The binder covers a face of its target built mostly from β-strands. It is a mixed surface: aliphatic side chains lie among histidines, glycines, basic residues near the edges, and an acidic loop. The target is bacterial aspartate 1-decarboxylase, the enzyme that makes β-alanine from aspartate, and the binder is a minibinder of 64 residues. No binder described here was made or assayed; the structures and the effects on binding are all computed.

Target sequence: MMRTIAKSKLHGLRVTATDLNYGGSLTLDADLLKAADLVAGERVQVVNLNNGHRLETYVIEGPAGSGECILNGPAALRGSPGDIVHVISYGLYPDGEDTRGLPKSVVVDESNRPLPG

Starting binder sequence: SRKQLWYLVYRSKDTGEYYWLFVYDDGTAVVWDEDANPETIPASEIEAFVKKLNLELVMKEKKN

Predicted starting complex, target first:
Amino acid sequence: MMRTIAKSKLHGLRVTATDLNYGGSLTLDADLLKAADLVAGERVQVVNLNNGHRLETYVIEGPAGSGECILNGPAALRGSPGDIVHVISYGLYPDGEDTRGLPKSVVVDESNRPLPG
Amino acid sequence: SRKQLWYLVYRSKDTGEYYWLFVYDDGTAVVWDEDANPETIPASEIEAFVKKLNLELVMKEKKN
């Protein structure tokens, strides 16, 4: 049996822009992708703390060091610039696999930089 | 609709857990934990909440 287990979480991420006229996705600074064990194309859940919306999409890579967090396409209807979101990724793990270190948790500062752990 | 006055981020000195607080002009605050569980408390109780959980302020932002 395979189980879907939370793999990584980005906490307190500030939405920097929305772009309704782009393909449905979440643009994240490449440094954030690396910090949260994410690759471009990976499915994520976005939870918006300002409005209570939850959505699923996939990540795309933004410029490293940019702090970008952009809600694209339909996701742009689920938030506004300045909103605070958590971004969660999930992995598929065999039953009995040791997942005790999961999820990897990353908290960011006001510029979307990872805070020291 | 209520207007957000403050965005506050705290970290527990005991556990290292983070809390995101949204403070509103109607006298309420919504506290979000790392699992996105909300709790609404009176804004007047924030100081007691911070003391009870031994929290330190990480970020404070006034909203316009």

In the starting model, the binder's aromatic residues covered the middle of this face. Tyr7 rested on the target's Ile84, Phe22 on Leu49, Asn50 and Ile84, and Trp20 on His11, Gly12, Leu49 and His86. Trp32 covered Leu49 and hydrogen-bonded to its backbone, while Tyr18 reached Val107 and Leu115. On one side, binder residues Asp33 to Asp35 met the target's Lys9, His11 and His86 through backbone hydrogen bonds and a salt bridge. On the other, Met59 touched Glu110, and Glu61 formed a salt bridge with Arg14. The starting binder was the first working design. Each design below was compared with the working design of the moment and took its place only if predicted to be better.

### Design 1: p.Gln4Ser and p.Glu61Arg

The joint replacement of Gln4, in a loop, and Glu61, on strand 5, was computed to be unfavorable, and the working design was kept. Gln4 had only grazed the target's Asn50, and Ser4 reached nothing consistently. Glu61 had paired with the target's Arg14; Arg61 paired with Glu110 instead. Losing the attraction to Arg14 may have cost more than the new pairing returned, but the two replacements were not separated.

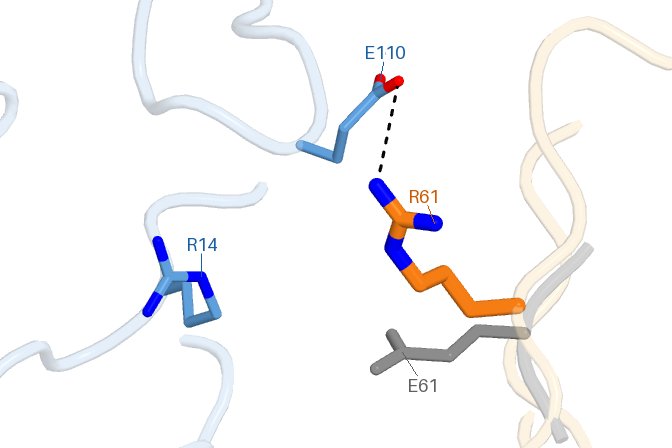
The p.Glu61Arg replacement, with the old side chain in gray, the new one in orange and target residues Arg14 and Glu110 in blue. Dashes in these pictures mark polar contacts in a single prediction; only those that persist from model to model count as bonds in the text.

### Design 2: p.Met59Arg

Replacing Met59 on strand 5 left predicted affinity about the same, so the working design did not change. Met59 had lain against the target's Glu110. Arg59 covered Asp109 as well and formed a salt bridge with Glu110, as expected for a basic side chain beside an acidic loop. Binder residue Trp32 also gained contact with Val47 and Gly52. Why these additions brought no predicted gain is not evident from the contacts.

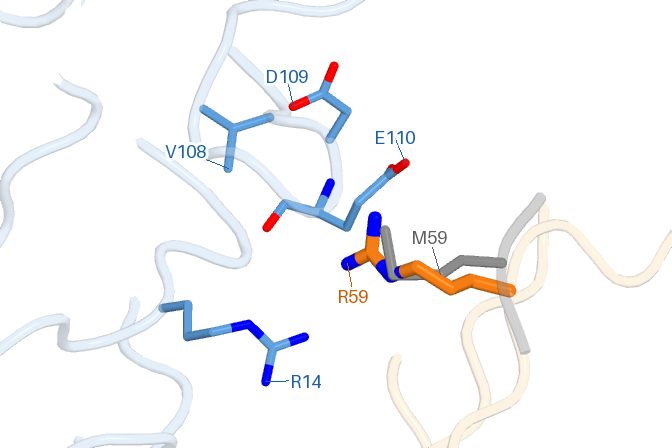
The p.Met59Arg replacement near target residues Arg14, Val108, Asp109 and Glu110.

### Design 3: p.Tyr18Ile and p.Glu61Asp

This pair, on strands 2 and 5, was computed to be strongly unfavorable and was not adopted. Tyr18 had rested on the target's Val107 and Leu115, and Glu61 had paired with Arg14. The model gave no dependable placement for the altered binder, so its new contacts cannot be read. Loss of the broad aromatic ring at position 18 is one possible cause, though the shortened acid at position 61 cannot be excluded.

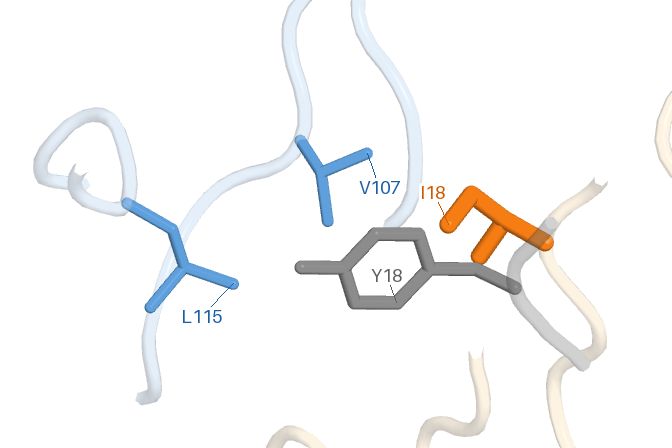
The p.Tyr18Ile replacement near target residues Val107 and Leu115.

### Design 4: p.Glu34Asp and p.Glu61Asp

With both glutamates shortened to aspartate, the binder was predicted to bind more weakly, and the working design stood. Asp61 kept the salt bridge with the target's Arg14. In the loop, Asp34 still touched His11 and kept its backbone hydrogen bond to Lys9, but the one to His11 was lost. Neighboring Asp33 also lost its backbone hydrogen bond to His86. These losses may explain the result, although neither replacement was tested alone.

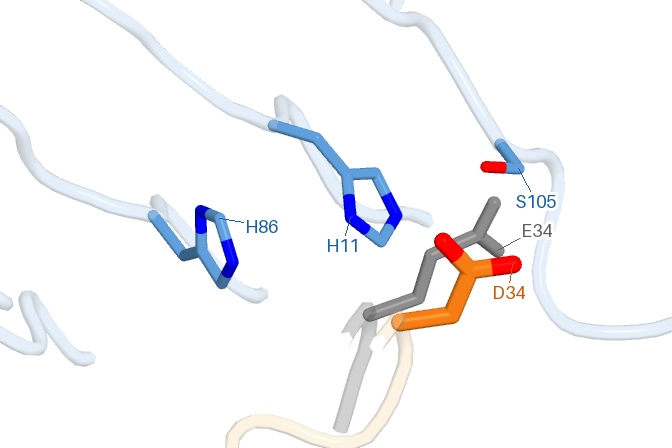
The p.Glu34Asp replacement near target residues His11, His86 and Ser105.

### Design 5: p.Glu34Gln and p.Glu61Arg

Predicted affinity fell with this pair, which was not carried forward. Gln34 behaved much as Asp34 had: it stayed against the target's His11 and kept the backbone hydrogen bond to Lys9, but not the one to His11. The Asp33 bond to His86 was missing again. Arg61 now sat close to Arg14 with no salt bridge, and repulsion between like charges probably contributed. How much each replacement mattered is unknown.

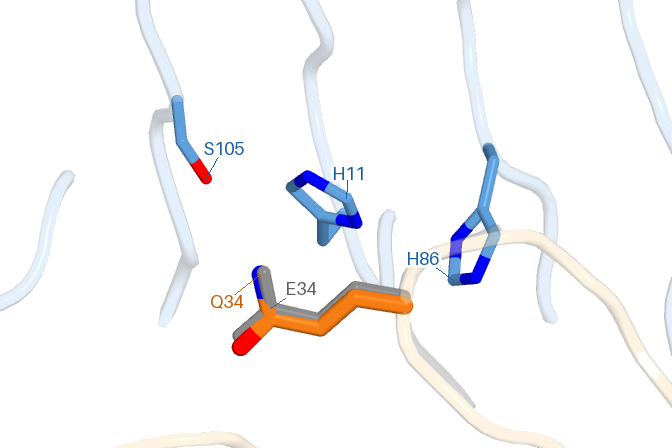
The p.Glu34Gln replacement near target residues His11, His86 and Ser105.

### Design 6: p.Tyr7Gln and p.Met59Leu

Replacing Tyr7 on strand 1 together with Met59 on strand 5 was predicted to weaken binding greatly, and the working design remained in place. Tyr7 had covered the target's Ile84, and Met59 had touched Glu110. No reliable bound arrangement emerged from the model. A polar, non-aromatic glutamine seems a poor partner for Ile84, whereas leucine is a milder change from methionine; even so, the pair leaves the cause open.

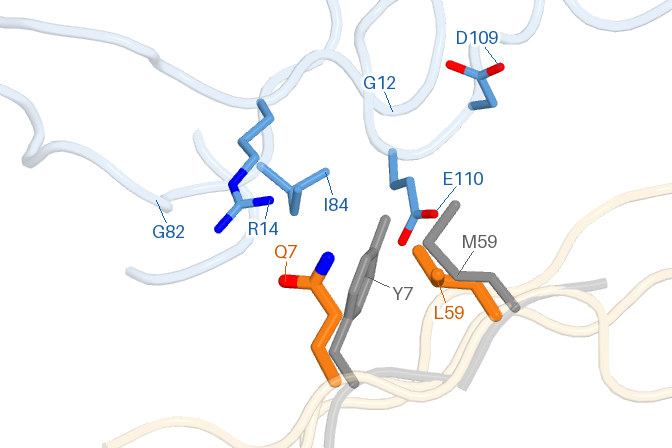
The p.Tyr7Gln and p.Met59Leu replacements near target residues Gly12, Arg14, Gly82, Ile84, Asp109 and Glu110.

### Design 7: p.Trp20Tyr and p.Glu34Gln

This combination was computed to be highly unfavorable and was set aside. Trp20, on strand 2, had covered the target's His11, Gly12, Leu49 and His86, while Glu34 had held Lys9 and His11 through its backbone. The altered complex was not modelled with confidence. Tyrosine is aromatic but smaller than tryptophan, so lost surface at position 20 is a plausible factor, one this pair could not isolate.

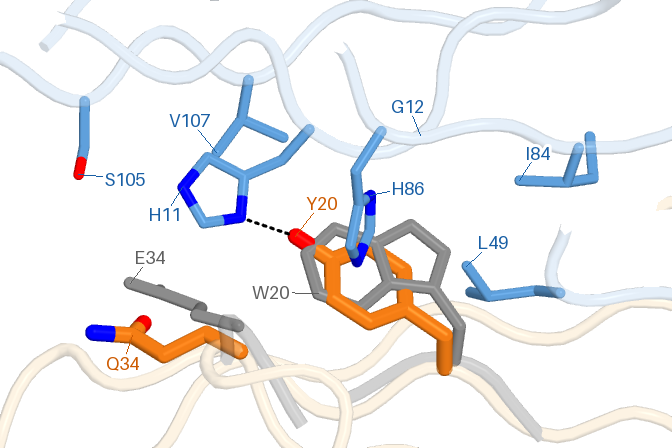
The p.Trp20Tyr and p.Glu34Gln replacements near target residues His11, Gly12, Leu49, Ile84, His86, Ser105 and Val107.

### Design 8: p.Val58Ile

Predicted affinity was essentially unchanged by this replacement on strand 5, and the working design was retained. Val58 had made only marginal contact with the target's Leu115, and Ile58 made none that persisted. Valine and isoleucine are both aliphatic and similar in shape, so a small effect at the margin of the interface is unsurprising.

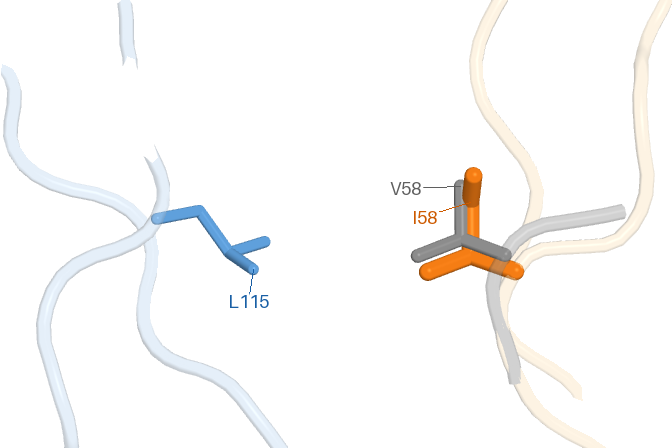
The p.Val58Ile replacement near target residue Leu115.

### Design 9: p.Tyr7Glu and p.Glu34Asp

The binder carrying this pair was predicted to bind far worse, so neither replacement was kept. Tyr7 had rested on the target's Ile84, and Glu34 had touched His11 while its backbone bonded to Lys9 and His11. The predicted complex was too uncertain to show what replaced those contacts. A charged glutamate has little to offer an aliphatic isoleucine, which may account for much of the fall, but Asp34 was present too.

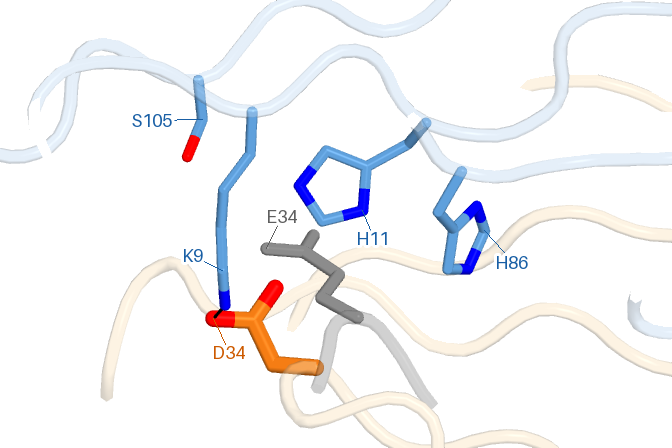
The p.Glu34Asp replacement near target residues Lys9, His11, His86 and Ser105.

### Design 10: p.Glu34Met

Replacing the loop residue Glu34 with methionine was computed to be favorable, and this binder became the working design. Met34 kept both backbone hydrogen bonds, to the target's Lys9 and His11, and still lay against His11. The contacts were therefore the same in kind, and the difference lay in the side chain. An uncharged, nonpolar chain may simply be better suited to covering the histidine.

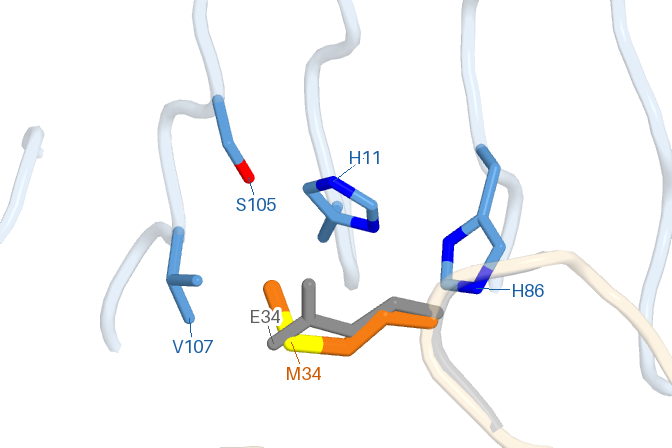
The p.Glu34Met replacement near target residues His11, His86, Ser105 and Val107.

### Design 11: p.Phe22Tyr

In the Met34 background, this replacement on strand 2 was predicted to weaken binding severely, and the working design was unchanged. Phe22 had filled the space against the target's Leu49, Asn50 and Ile84. With Tyr22, the model no longer converged on a trustworthy pose. Tyrosine differs from phenylalanine only by a hydroxyl, so the likely difficulty is a polar group placed where the surroundings are largely nonpolar.

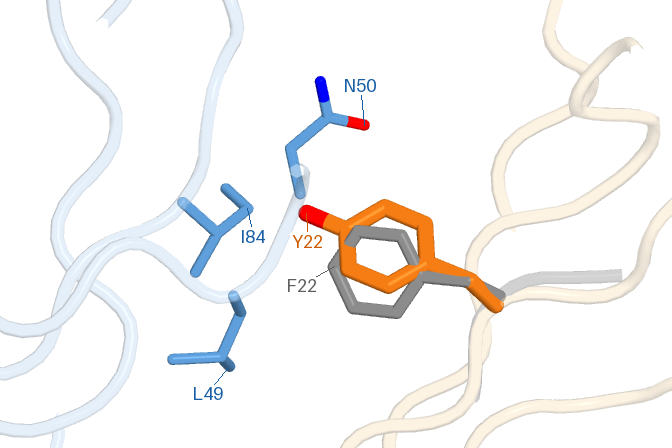
The p.Phe22Tyr replacement near target residues Leu49, Asn50 and Ile84.

### Design 12: p.Tyr7Arg and p.Ala36Glu

Computed affinity dropped steeply for this pair on strands 1 and 4, and it was discarded. Tyr7 had covered the target's Ile84, whereas Ala36 had only skimmed Val47 and His86. The new contacts could not be assigned reliably. Arginine in place of an aromatic ring against isoleucine is a probable liability, but the larger, charged Glu36 may have added to it.

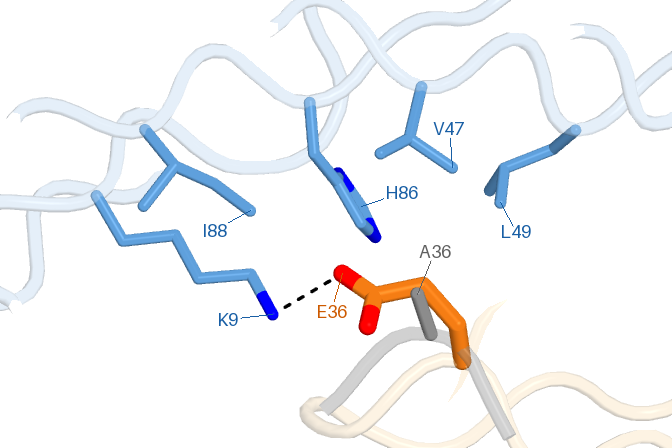
The p.Ala36Glu replacement near target residues Lys9, Val47, Leu49, His86 and Ile88.

### Design 13: p.Met34Pro and p.Ala36Asp

This pair was predicted to bind worse than the working design, which kept Met34 and Ala36. Pro34 lost the backbone hydrogen bonds to the target's Lys9 and His11 and the contact with His11. Asp36 formed a salt bridge with Lys9 and a hydrogen bond with His86, while neighboring Asp35 lost its own salt bridge with Lys9. The contacts lost at position 34 may have outweighed those gained at 36, though the effects were not separated.

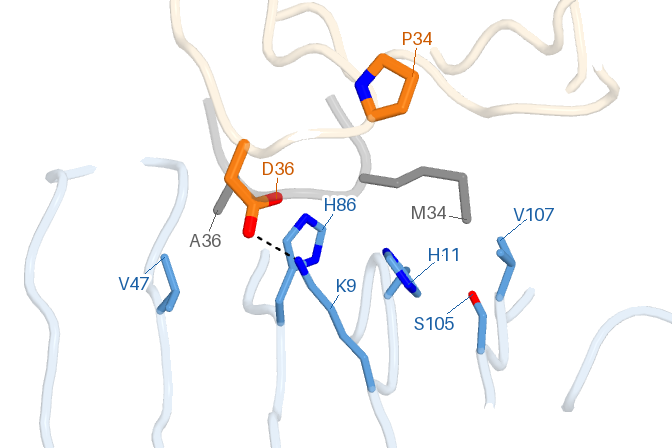
The p.Met34Pro and p.Ala36Asp replacements near target residues Lys9, His11, Val47, His86, Ser105 and Val107.

### Design 14: p.Tyr7Arg and p.Ala48Glu

Putting arginine on strand 1 and glutamate on the helix was computed to be very unfavorable, and the working design was not altered. Tyr7 had rested on the target's Ile84; Ala48 had no lasting contact with the target. The complex was again not confidently placed. Because position 48 lies away from the interface, suspicion falls on the charged Arg7, but an effect of Glu48 on the binder itself remains possible.

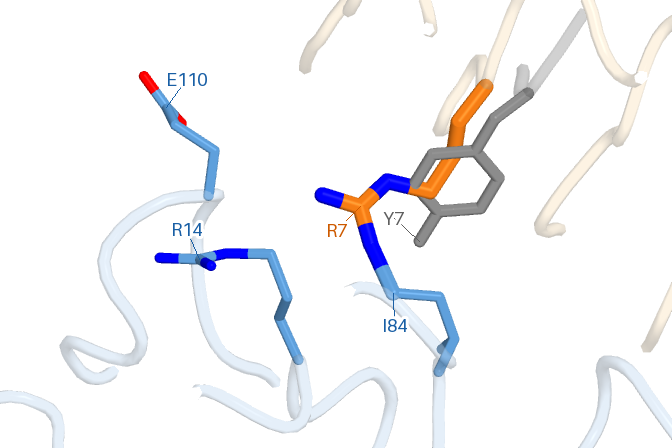
The p.Tyr7Arg replacement near target residues Arg14, Ile84 and Glu110.

### Design 15: p.Trp20Tyr

Tested alone, this replacement on strand 2 was predicted to bind much more weakly, and Trp20 was kept. Tyr20 still met the target's His11, Gly12, Leu49 and His86, the same residues that Trp20 had covered. The list of partners therefore does not explain the loss. A smaller aromatic surface over the same residues is a reasonable inference.

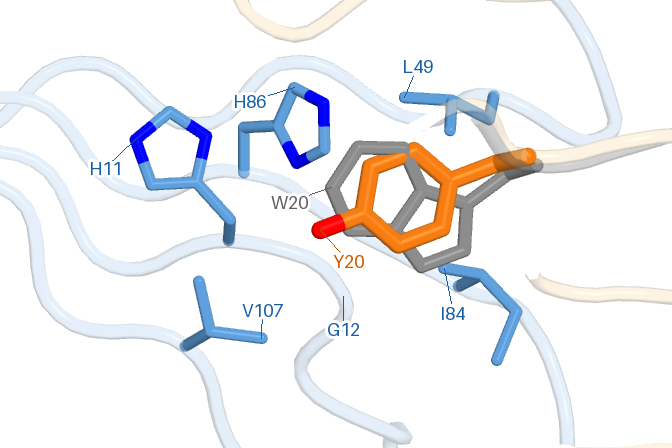
The p.Trp20Tyr replacement near target residues His11, Gly12, Leu49, Ile84, His86 and Val107.

### Design 16: p.Met59Arg

Made in the Met34 background, this strand 5 replacement was predicted to bind more tightly, and it was carried into the working design. Arg59 lay against the target's Asp109 and Glu110 and formed a salt bridge with Glu110, where Met59 had only touched Glu110. Trp32 gained contact with Val47 and Gly52, and Ala36 with Val47. Opposite charges plausibly favor arginine here, but the same salt bridge had brought no predicted gain when residue 34 was glutamate, and the contacts do not show why the background mattered.

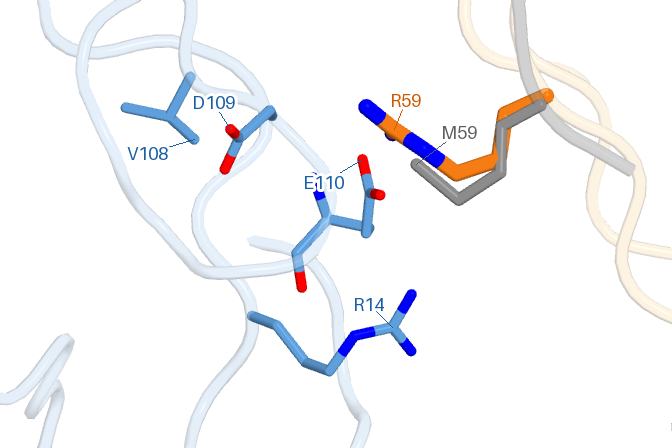
The p.Met59Arg replacement near target residues Arg14, Val108, Asp109 and Glu110.

### Design 17: p.Ala29Val and p.Ala36Ser

Predicted affinity rose with this pair on strands 3 and 4, and both replacements entered the working design. Neither Ala29 nor Val29 held a lasting contact with the target. Ala36 had touched the target's Val47; Ser36 instead hydrogen-bonded to Lys9, while Asp35 lost its salt bridge with that lysine. A small polar side chain may suit the space beside Lys9, but the gain cannot be divided between the two positions.

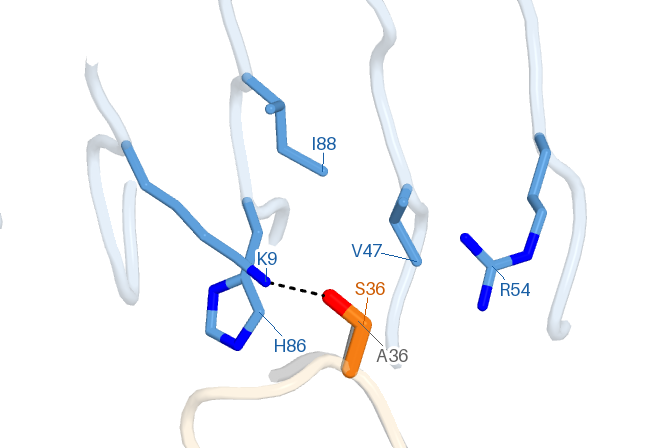
The p.Ala36Ser replacement near target residues Lys9, Val47, Arg54, His86 and Ile88.

### Design 18: p.Tyr18Trp

This replacement on strand 2 was computed to be neutral, and Tyr18 stayed in the working design. Tyr18 had rested on the target's Val107; Trp18 covered Val107 and also reached Leu115. The wider ring extended the contact without a predicted benefit, perhaps because tyrosine already served the site well enough.

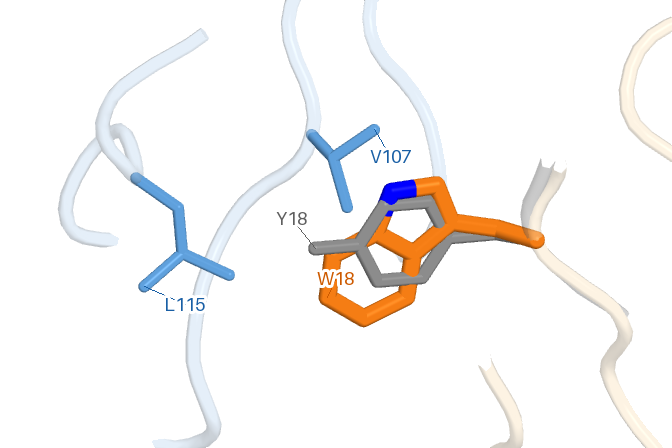
The p.Tyr18Trp replacement near target residues Val107 and Leu115.

### The final design

The best binder overall was the working design from design 17, which carried Val29, Met34, Ser36 and Arg59. It was predicted to bind far better than the starting binder, and its interface was modelled with confidence. The aromatic center was preserved, Met34 and Ser36 faced His11 and Lys9, and Arg59 paired with Glu110 while its side chain also hydrogen-bonded to the backbone of Val108.

Final binder sequence: SRKQLWYLVYRSKDTGEYYWLFVYDDGTVVVWDMDSNPETIPASEIEAFVKKLNLELVRKEKKN

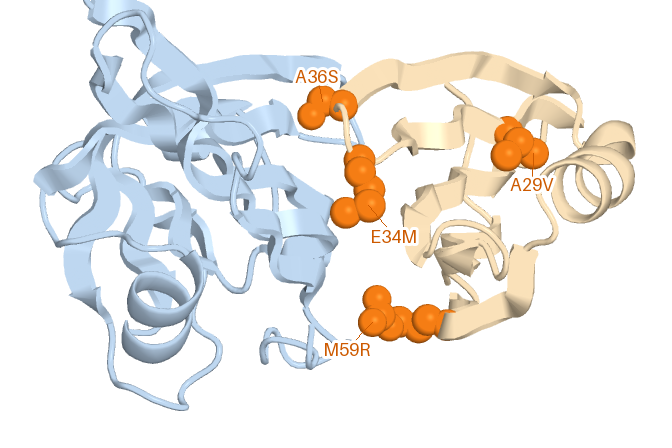
The whole final complex, with the target in pale blue, the binder in pale orange and the side chains that differ from the start as orange spheres.

### What this target wants from a binder

The predictions favored a nonpolar, aromatic center. Over Leu49, His11 and His86, position 20 called for tryptophan; tyrosine alone was much worse. Position 22, against Leu49 and Ile84, called for phenylalanine without an added hydroxyl. Tyrosine at position 7 appeared important over Ile84: glutamine, glutamate and arginine all accompanied large predicted losses, though always with a second replacement. At position 18, tyrosine and tryptophan were equivalent, while isoleucine did badly in a pair.

Near Lys9 and His11, the predictions favored methionine at position 34, with its backbone hydrogen bonds intact. Aspartate, glutamine and proline there all occurred in weaker pairs. Serine at position 36 belonged to a favorable pair, whereas aspartate and glutamate belonged to unfavorable ones.

At the charged edge, arginine at position 59 suited Asp109 and Glu110, with a predicted benefit that depended on the rest of the binder. Glutamate at position 61 was best left facing Arg14, since pairs containing arginine or aspartate there were all worse. The main things to avoid were charge over Ile84, smaller or more polar rings in the aromatic center, and loss of the backbone hydrogen bonds beside Lys9 and His11.